# Reshaping a nanobody's interface with a sugar isomerase domain protein

The target is a sugar isomerase domain-containing protein from a Hydrogenedentes bacterium, and the sequence used here may be just one domain of it. The binding site spans helices, strands and loops, mixing hydrophobic side chains with charged ones. The binder is a nanobody with three binding loops, CDR1, CDR2 and CDR3. All structures and outcomes below are computed predictions, and none comes from an assay.

Target sequence: MCKRRGRFSTRLNPPKSEPIHAAADLIARSLIKNGVWHVFGAGHSHLIAEEAYSRMGGLAPVNAVLFPPLMLHEGPVSARRMARIPGIAKVLFERADLRPGEVLTIISNSGRDAVPIEMALLAREKGVSTVAVTSLAQARLAKNSPGFNVKLFEICDVVIDNCTGEGDAALKITGTESLVGPMSTLAGVAVIQQITYLIARAFVESGREAPVFRSVHAAGGEQWNARLVQVFGARAHLR

Starting nanobody: DVQLQASGGGSVQAGGSLRLSCVASQNISNKYLLGWYRQVPGSQRERVALISNDYINYAGSVEGRFTISRDNAKNSIYLQMNNLKPEDSAVYYCRAVKRYLYWGQGTQVTVSS

Modelled complex:
């Protein structure tokens, strides 16, 4: 179910968010079996992968699949063009070391570009489950990429609609035809943190200590975080 | 190019059961997301069930009543439909997707009160 546009629930446990709960359950089952949660996004969507990665209150067994030419750092116009080139995803996928039974979450508003789509297809080949965080409104309007007749939402195991509208920007200002305030990054980080909360709760409910980074200012926080890096650092590329 | 043949539709009274079958022209078990969709006249096709590796996904309206399964040796997927309701009446399509999306021909399911 979509939230109202431009609003986010302040509740930690929304009762009607079935796709978010399905994703969290799928990921938690993998992590409890010593898996790693892989998160990928190109362009501005990479920010959501970084939000999940190596921060206080976030999970330690998270691998953000980062590749600077697909992010903003080498230029956003080039990144958009790179995301449309078939074949690049194979290089990223081989570097990320995704293993059977693990989960890859892919963030892409339209889900039309070659790299997000091919990441999902490669994950399926490897026995890795896929979660899409996408805008169904934008995805249905976008043209398919050459060589594809599918969008990301059509090929992933779990699909989370971020409920952003056509064009992403939602705020109108009198005196201009331009809409302002893109919502997809805000919605995406909210989704990621809801998933993170539900995963941590699943660990506790199973009688396990949740692998969540603590504040370095909390008593014992630095020792706790160092232990998490020692245990998960190699697979999550924390060092 | 994958060709899909769906069958097993028909007419049944409410509370009854049907089993749909879908046979692929070639091996689709390895790398495809497989599933069943349905369409009532004037509406878009809607997801009924998906199967991928060990993950199965049902629409909320059919969960607990319908079961998707696969037989890799026969290149087939199935949809067991139990406790059918009039709102389940639709044309049912099987789908296989990898790089391209392939649809079977529809099979009509009609559930009478």
């Amino acid at each position: 179910m979509c939230k109202r546009r431009g609003r986010f629930s302040t509740r930690l446990n929304p009762p009607k968010s079935e796709p978010i709960h399905a994703a969290a359950d799928l990921i938690a089952r993998s992590l409890i079996k010593n898996g790693v949660w892989h998160v990928f996004g190109a362009g501005h969507s990479h920010l959501i992968a970084e939000e999940a990665y190596s921060r206080m209150g976030g999970l330690a067994p998270v691998n953000a699949v980062l590749f600077p030419p697909l992010m903003l750092h080498e230029g956003p116009v080039s990144a958009r063009r790179m995301a449309r080139i078939p074949g690049i995803a194979k290089v990223l996928f081989e570097r990320a070391d995704l293993r059977p039974g693990e989960v890859l979450t892919i963030i892409s508003n339209s889900g039309r570009d070659a790299v997000p789509i091919e990441m999902a297809l490669l994950a399926r080949e490897k026995g890795v489950s896929t979660v899409a965080v996408t805008s169904l409104a934008q995805a249905r309007l976008a043209k398919n990429s050459p060589g594809f007749n599918v969008k990301l939402f059509e090929i992933c195991d779990v699909v989370i609609d971020n409920c952003t509208g056509e064009g992403d920007a939602a705020l109108k200002i009198t005196g201009t035809e331009s809409l302002v305030g893109p919502m997809s990054t805000l919605a995406g980080v909210a989704v990621i943190q809801q998933i993170t909360y539900l995963i941590a709760r699943a660990f506790v409910e199973s009688g396990r200590e949740a692998p969540v980074f603590r504040s370095v200012h909390a008593a014992g926080g630095e020792q706790w975080n160092a232990r998490l890096v020692q245990v998960f650092g190699a697979r999550a590329h924390l060092r | 190019d994958v060709q899909l043949q769906a069958s097993g539709g028909g007419s049944v009274q409410a509370g009854g059961s049907l089993r749909l079958s879908c046979v692929a022209s070639q091996n689709i078990s390895n790398k495809y997301l497989l599933g069943w969709y349905r369409q009532v006249p004037g509406s878009q096709r809607e997801r009924v069930a998906l199967i991928s590796n060990d993950y199965i996904n049902y629409a909320g309206s059919v969960e607990g009543r319908f079961t998707i399964s696969r037989d890799n040796a026969k290149n087939s997927i199935y949809l067991q439909m139990n406790n059918l309701k009039p709102e389940d009446s639709a044309v049912y399509y099987c789908r296989a997707v990898k790089r391209y999306l392939y649809w079977g021909q529809g099979t009509q399911v009609t559930v009478s009160s």

Residues are numbered sequentially along each chain, not by an antibody scheme. Target residues are always labelled as such, and all others belong to the nanobody.

In the starting model, L33 of CDR1 rests against target I155. In CDR2, Y55 lies across target L26, D157 and V158, while S52 and N57 form hydrogen bonds to target D157. CDR3 supplies a salt bridge from R99 to target E118 and meets the loop around target N149. Each candidate is made from the best design so far, called the baseline, and compared with it.

## CDR3 at the target's loop, CDR2 around target D157

The first candidate combines L33->V in CDR1 with R99->K and Y100->H in CDR3, and it comes out far behind in the prediction. In the baseline, L33 touches target I155, R99 engages target E118 and F148, and Y100 leans on target N149. Each replacement is smaller and may fall short of its partner. However, the candidate cannot be placed reliably on the target, so its contacts are unknown.

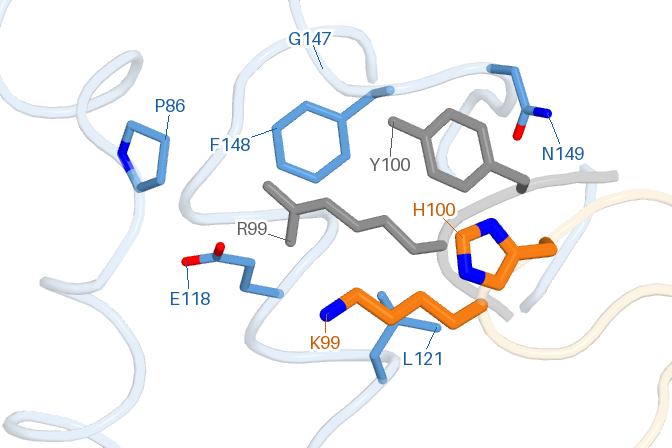
R99->K and Y100->H near target E118, F148 and N149, with old side chains in gray, new ones in orange and target residues in blue. Only one of the repeated predictions is pictured each time, with dashes for its possible hydrogen bonds; some don't hold up in repeat predictions, and the text doesn't count them.

Y55->I, alone in CDR2, is disfavored by the calculation. Tyrosine spans target L26, D157 and V158, whereas isoleucine reaches only target L26. Hydrophobic character alone seems insufficient here, since a short, branched side chain cannot cover the same surface as a broad ring.

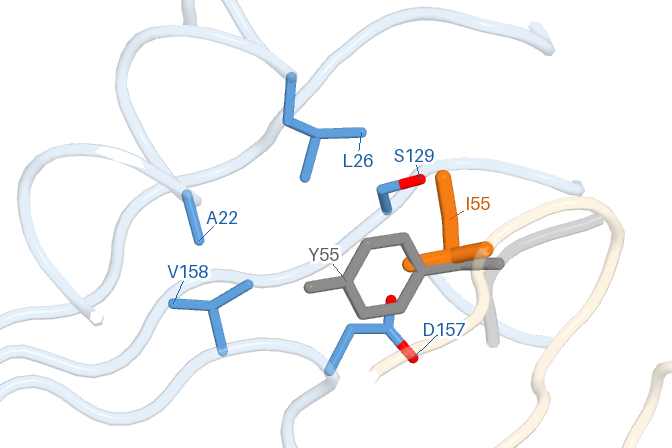
Y55->I beside target L26, D157 and V158.

With S52->K and Y55->F in CDR2 and Y100->N in CDR3, the next candidate falls far behind in the prediction. No dependable model of the complex emerges. Lysine might seem a good partner for target D157, but it is much longer than the serine that bonds there and may not fit. Loss of the Y55 hydroxyl, or of the Y100 ring against target N149, could also matter.

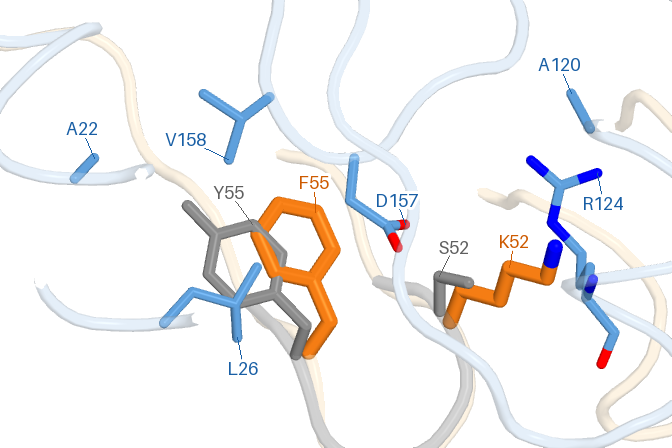
Y55->F and S52->K, overlaid on the baseline's pose, near target L26, R124 and D157.

The calculation strongly disfavors L33->F, S52->N and Y100->W, one mutation in each loop. The original residues meet target I155, D157 and N149, respectively, and every replacement is bulkier. Crowding is plausible, although the candidate's position is too uncertain to show where it might occur.

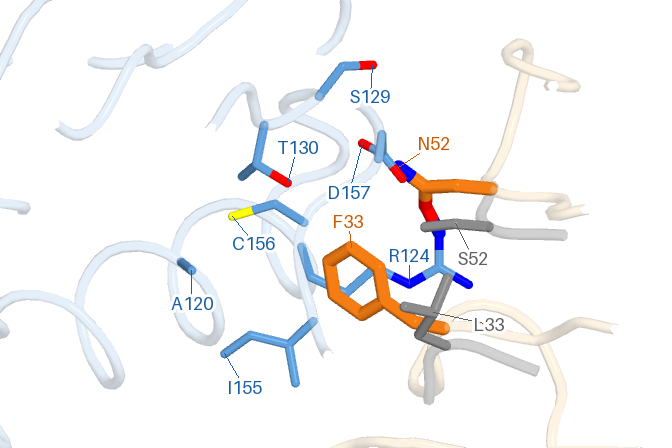
L33->F and S52->N among target R124, I155 and D157.

N53->T in CDR2, joined by K98->W and Y100->D in CDR3, comes out ahead in the prediction. K98 only grazes the target, but tryptophan settles against target L121, a helix residue whose hydrophobic side chain suits a large ring. D100 stays against target N149 and adds a hydrogen bond, as a carboxylate readily does with an amide. Position 53 goes from brushing target R124 and G127 to having no consistent contact.

There are costs as well: R99 leaves target F148, and L101 loses its hold on target N149 and V150. The new CDR3 contacts may outweigh these losses, though no single mutation can be credited. All three enter the baseline.

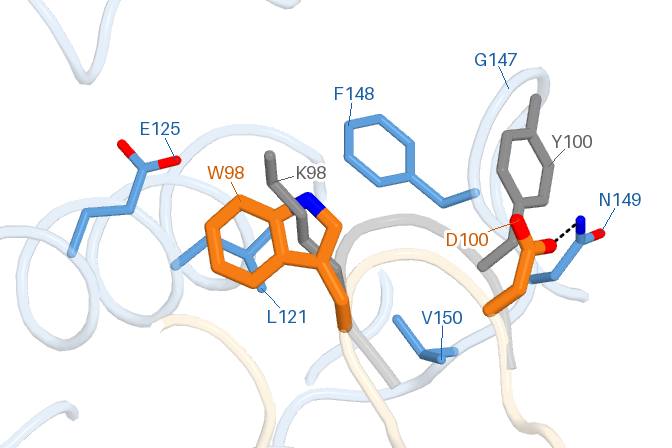
K98->W and Y100->D with target L121, E125 and N149.

## CDR2 and its CDR1 neighbors

Combining K31->R in CDR1 with T53->G and N57->D in CDR2 puts the candidate far behind the new baseline in the prediction. This is despite several gains: R31 turns a marginal contact into a salt bridge with target E125, S52 bonds to target R124, and R99 pairs with target E118. Position 53 remains without a steady partner, while D57 loses the hydrogen bond that asparagine makes to the backbone of target D157. A negative charge near that acidic residue may be the problem. Added salt bridges evidently do not guarantee a better design.

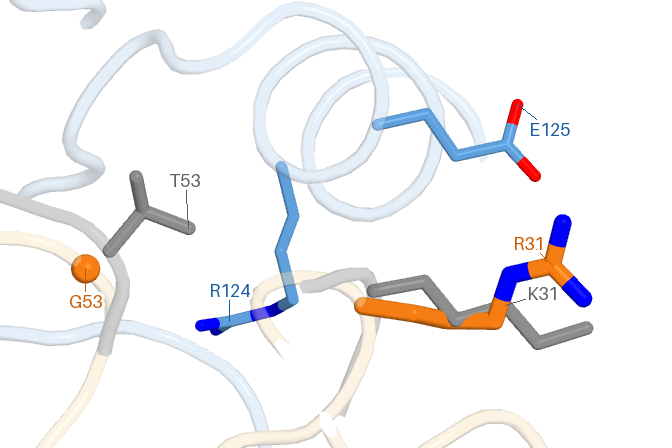
K31->R and T53->G, shown with target R124 and E125.

L33->N in CDR1, with Y55->F and A59->R in CDR2, is heavily disfavored by the calculation. A59 scarcely reaches target E18, and without a trustworthy pose there is no telling whether arginine would pair with it. The other mutations alter established contacts, putting a polar amide where leucine meets target I155 and removing the hydroxyl from the ring that lies on target D157.

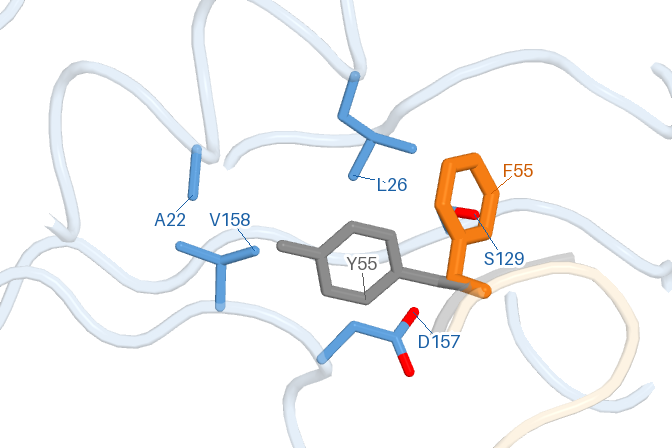
Y55->F, superimposed on the baseline's pose, by target L26, D157 and V158.

Three CDR2 mutations, S52->G, D54->Y and N57->K, are together favored by the calculation. Y54 rests on target G101, whereas aspartate only skims target G127 and S129. G52 and K57 give up the hydrogen bonds to target D157 and make only faint contacts, the lysine with target E18. R95 also loses its bond to the backbone of target E154.

Elsewhere, the K31 backbone gains a hydrogen bond to target R124, L33 packs against that same arginine, and Y55 extends to target A22. Removing the side chain at position 52 may let the loops settle differently, but this candidate does not isolate that effect. All three mutations are carried forward.

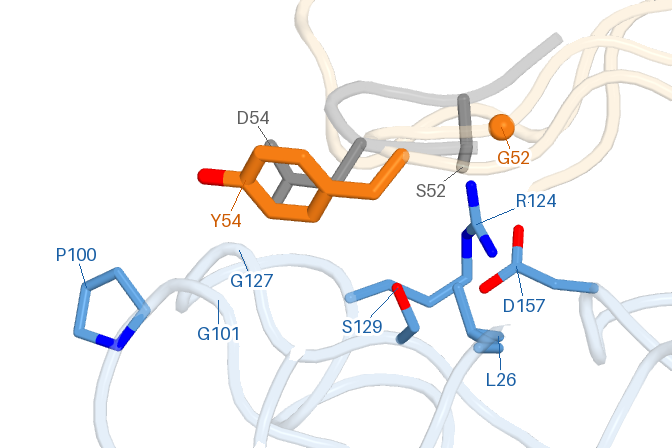
D54->Y and S52->G near target G101, R124 and D157.

On its own, G52->R lands far behind in the prediction. Glycine sits just at the edge of contact with target R124 and D157, and the arginine variant has no credible placement. A long, positive side chain probably lacks room here, and repulsion from target R124 could offset any attraction to target D157.

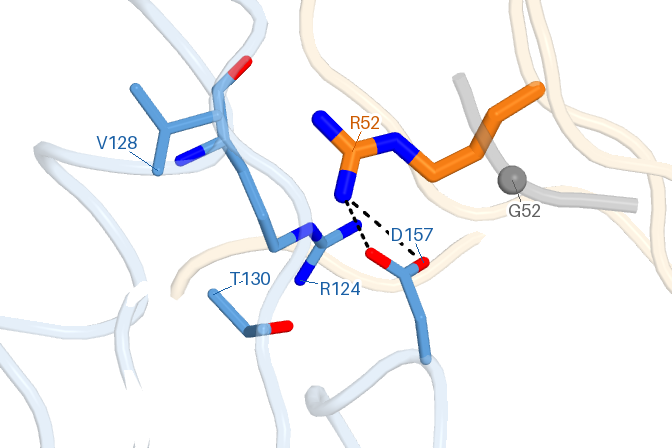
G52->R with target R124, V128, T130 and D157.

Y54->D, which restores the starting residue at this CDR2 position, comes out ahead in the prediction. The ring's contact with target G101 gives way to a hydrogen bond from the D54 backbone to target R29, and the T53 backbone gains one to target D157. Because both bonds use the nanobody's main chain, the benefit may lie in how the loop sits.

D54 joins the baseline. The reversal also suggests that the earlier CDR2 trio owes its advantage to G52, K57 or both: a favored group can contain an unhelpful mutation.

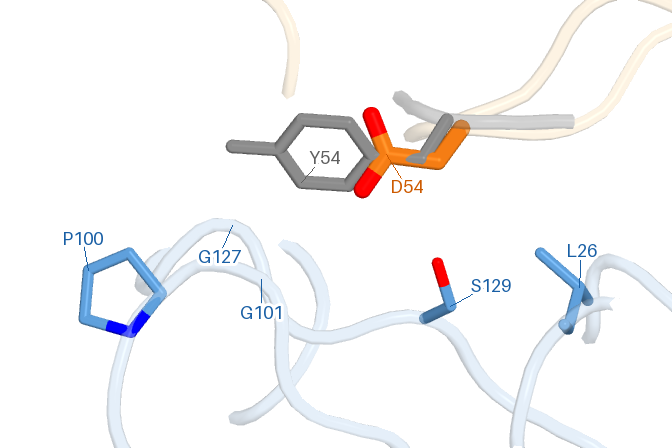
Y54->D beside target G101, G127 and S129.

## The helix around target R124 and the contacts flanking it

The calculation strongly disfavors a candidate carrying L33->N in CDR1 with W98->M and D100->H in CDR3. In the current baseline, L33 lies against target R124 and I155, W98 covers target L121 and E125, and D100 bonds to target N149. The new contacts cannot be modelled with confidence. Reduced hydrophobic surface at positions 33 and 98 is one possible cause, and loss of the carboxylate is another.

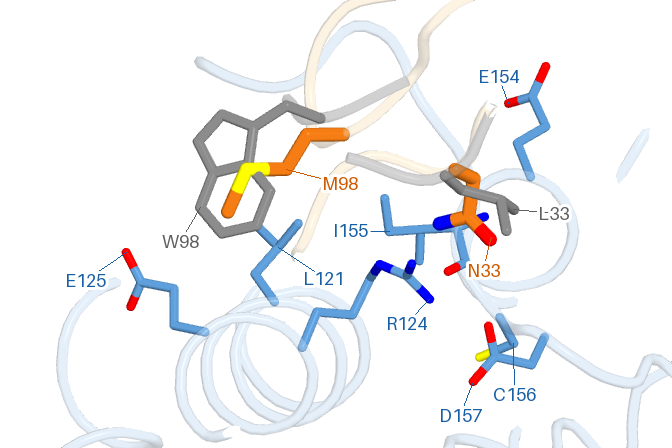
L33->N and W98->M, placed on the baseline's pose, near target L121, R124, E125 and I155.

N30->G and Y32->H in CDR1, together with D100->Q in CDR3, come out far behind in the prediction. Beforehand, N30 hardly meets target R124, the Y32 backbone bonds to it, and D100 engages target N149. Afterward, the nanobody's position is unresolved. Histidine keeps the backbone groups and glutamine can still form hydrogen bonds, so the known contacts do not readily explain the result.

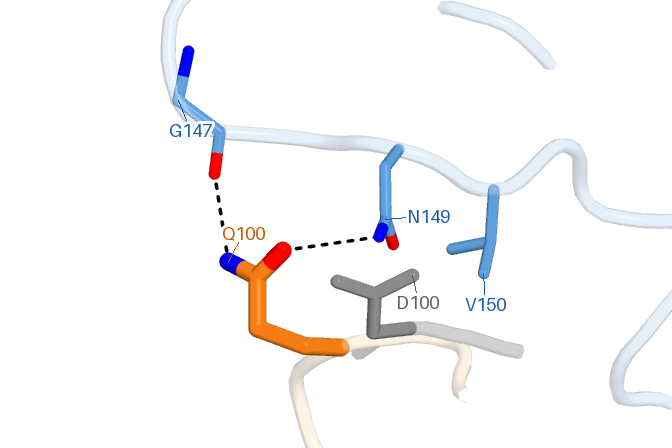
D100->Q next to target G147, N149 and V150.

A candidate with Y32->D and L33->N in CDR1 and L101->V in CDR3 is disfavored by a wide margin in the calculation. It changes two neighbors that contact target R124 and shortens the leucine resting on target V150, and it yields no reliable pose. Every candidate containing N33 has fared poorly, which fits a need for hydrophobic packing on target I155, but other mutations accompany it each time.

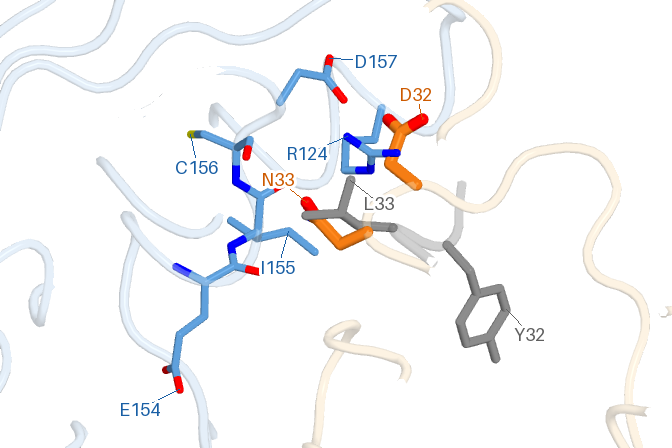
L33->N and Y32->D, overlaid on the baseline's pose, with target R124 and I155.

In CDR2, G52->P, Y55->N and K57->G leave the design far behind in the prediction. N55 holds none of tyrosine's contacts with target A22, L26, D157 and V158. Glycine removes the salt bridge that K57 makes with target E18 in this baseline, and P52 only brushes target D157. T53 and D54 lose their backbone hydrogen bonds, and T53 also leaves target G127. Although I56 now touches target L26, the loop appears largely disengaged, perhaps through both lost side chains and proline's constraint on the backbone.

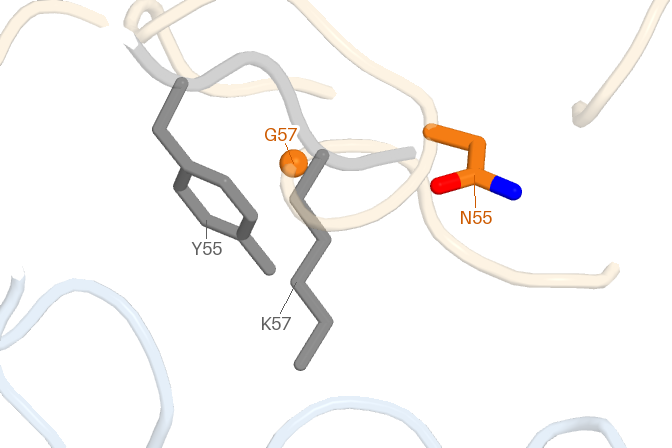
Y55->N and K57->G, with the baseline nanobody laid onto the candidate's pose and no target residue near enough to draw.

G52->D and K57->L in CDR2, plus R99->F in CDR3, are strongly disfavored by the calculation. In the baseline, K57 pairs with target E18, while R99 pairs with target E118, packs against target L121 and shares a backbone hydrogen bond with target N149. The candidate gives no convincing complex, but neither leucine nor phenylalanine can form a salt bridge. Aspartate at position 52 may also crowd or repel target D157.

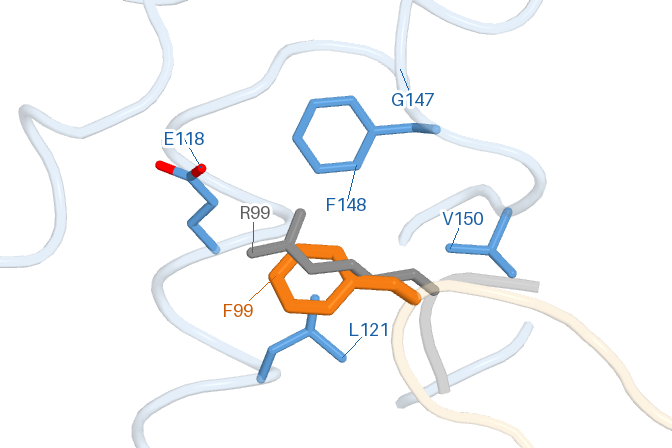
R99->F among target E118, L121 and F148.

The single CDR1 mutation K31->E comes out far behind in the prediction. The backbone hydrogen bond to target R124 survives, but where lysine lies against target E125, glutamate brings two negative charges together. In CDR2, D54 loses its bond to target R29 and Y55 slips off target A22. Repulsion is the likely cause, and it seems to disturb the fit beyond the mutated loop.

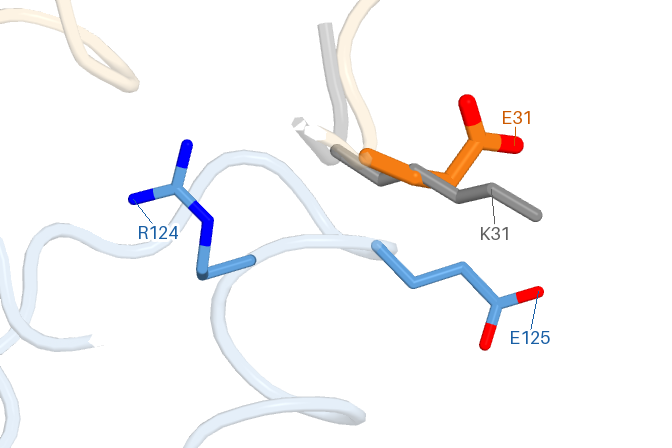
K31->E alongside target R124 and E125.

Y32->I in CDR1, with T53->D and D54->Y in CDR2, is heavily disfavored by the calculation. The original residues make backbone hydrogen bonds to target R124, D157 and R29, respectively, and T53 also touches target G127. The new arrangement is too uncertain to read. Tyrosine at position 54 already trails aspartate in a direct comparison, and an acid at position 53, near target D157, may add to the penalty.

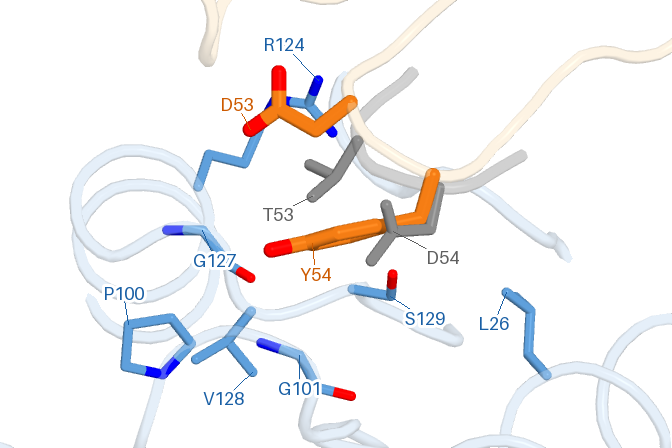
T53->D and D54->Y, superimposed on the baseline's pose, near target G101, R124 and G127.

## The interface as a whole

The best design is the baseline established by Y54->D. It differs from the starting nanobody by S52->G, N53->T, N57->K, K98->W and Y100->D, and it comes out far ahead of that start in the prediction, with a confidently modelled interface.

Final nanobody: DVQLQASGGGSVQAGGSLRLSCVASQNISNKYLLGWYRQVPGSQRERVALIGTDYIKYAGSVEGRFTISRDNAKNSIYLQMNNLKPEDSAVYYCRAVWRDLYWGQGTQVTVSS

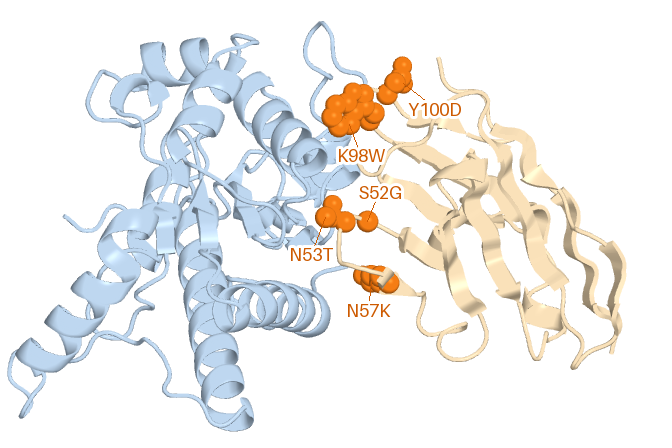
The whole final complex, with the target in pale blue, the nanobody in pale orange and side chains that differ from the start as orange spheres.

The predictions favor a binder that packs against this target with all three loops. Y55 spreads a broad ring over target A22, L26, D157 and V158, and it does better than isoleucine in a direct comparison. A medium-sized hydrophobic residue, L33, suits target I155 and the neighboring target R124. In CDR3, the large ring of W98 covers target L121 and E125, and L101 meets target V150. Support for these latter three positions comes only from contacts and combined mutations.

Around this packing, the favored design sets positive side chains against the target's glutamates: K31 by target E125, K57 by target E18 and R99 by target E118. D100 offers a compact hydrogen-bond acceptor to target N149. The main chain matters too, with K31 and Y32 bonding to target R124, T53 to target D157 and D54 to target R29. This arrangement appears to work best with a very small residue at position 52 and with aspartate in preference to tyrosine at position 54.

The clearest things to avoid, according to the calculation, are a negative charge at position 31, a long side chain such as arginine at position 52, and loss of the ring at position 55. More tentatively, the predictions also argue against making position 33 polar or removing the positive charges at positions 57 and 99.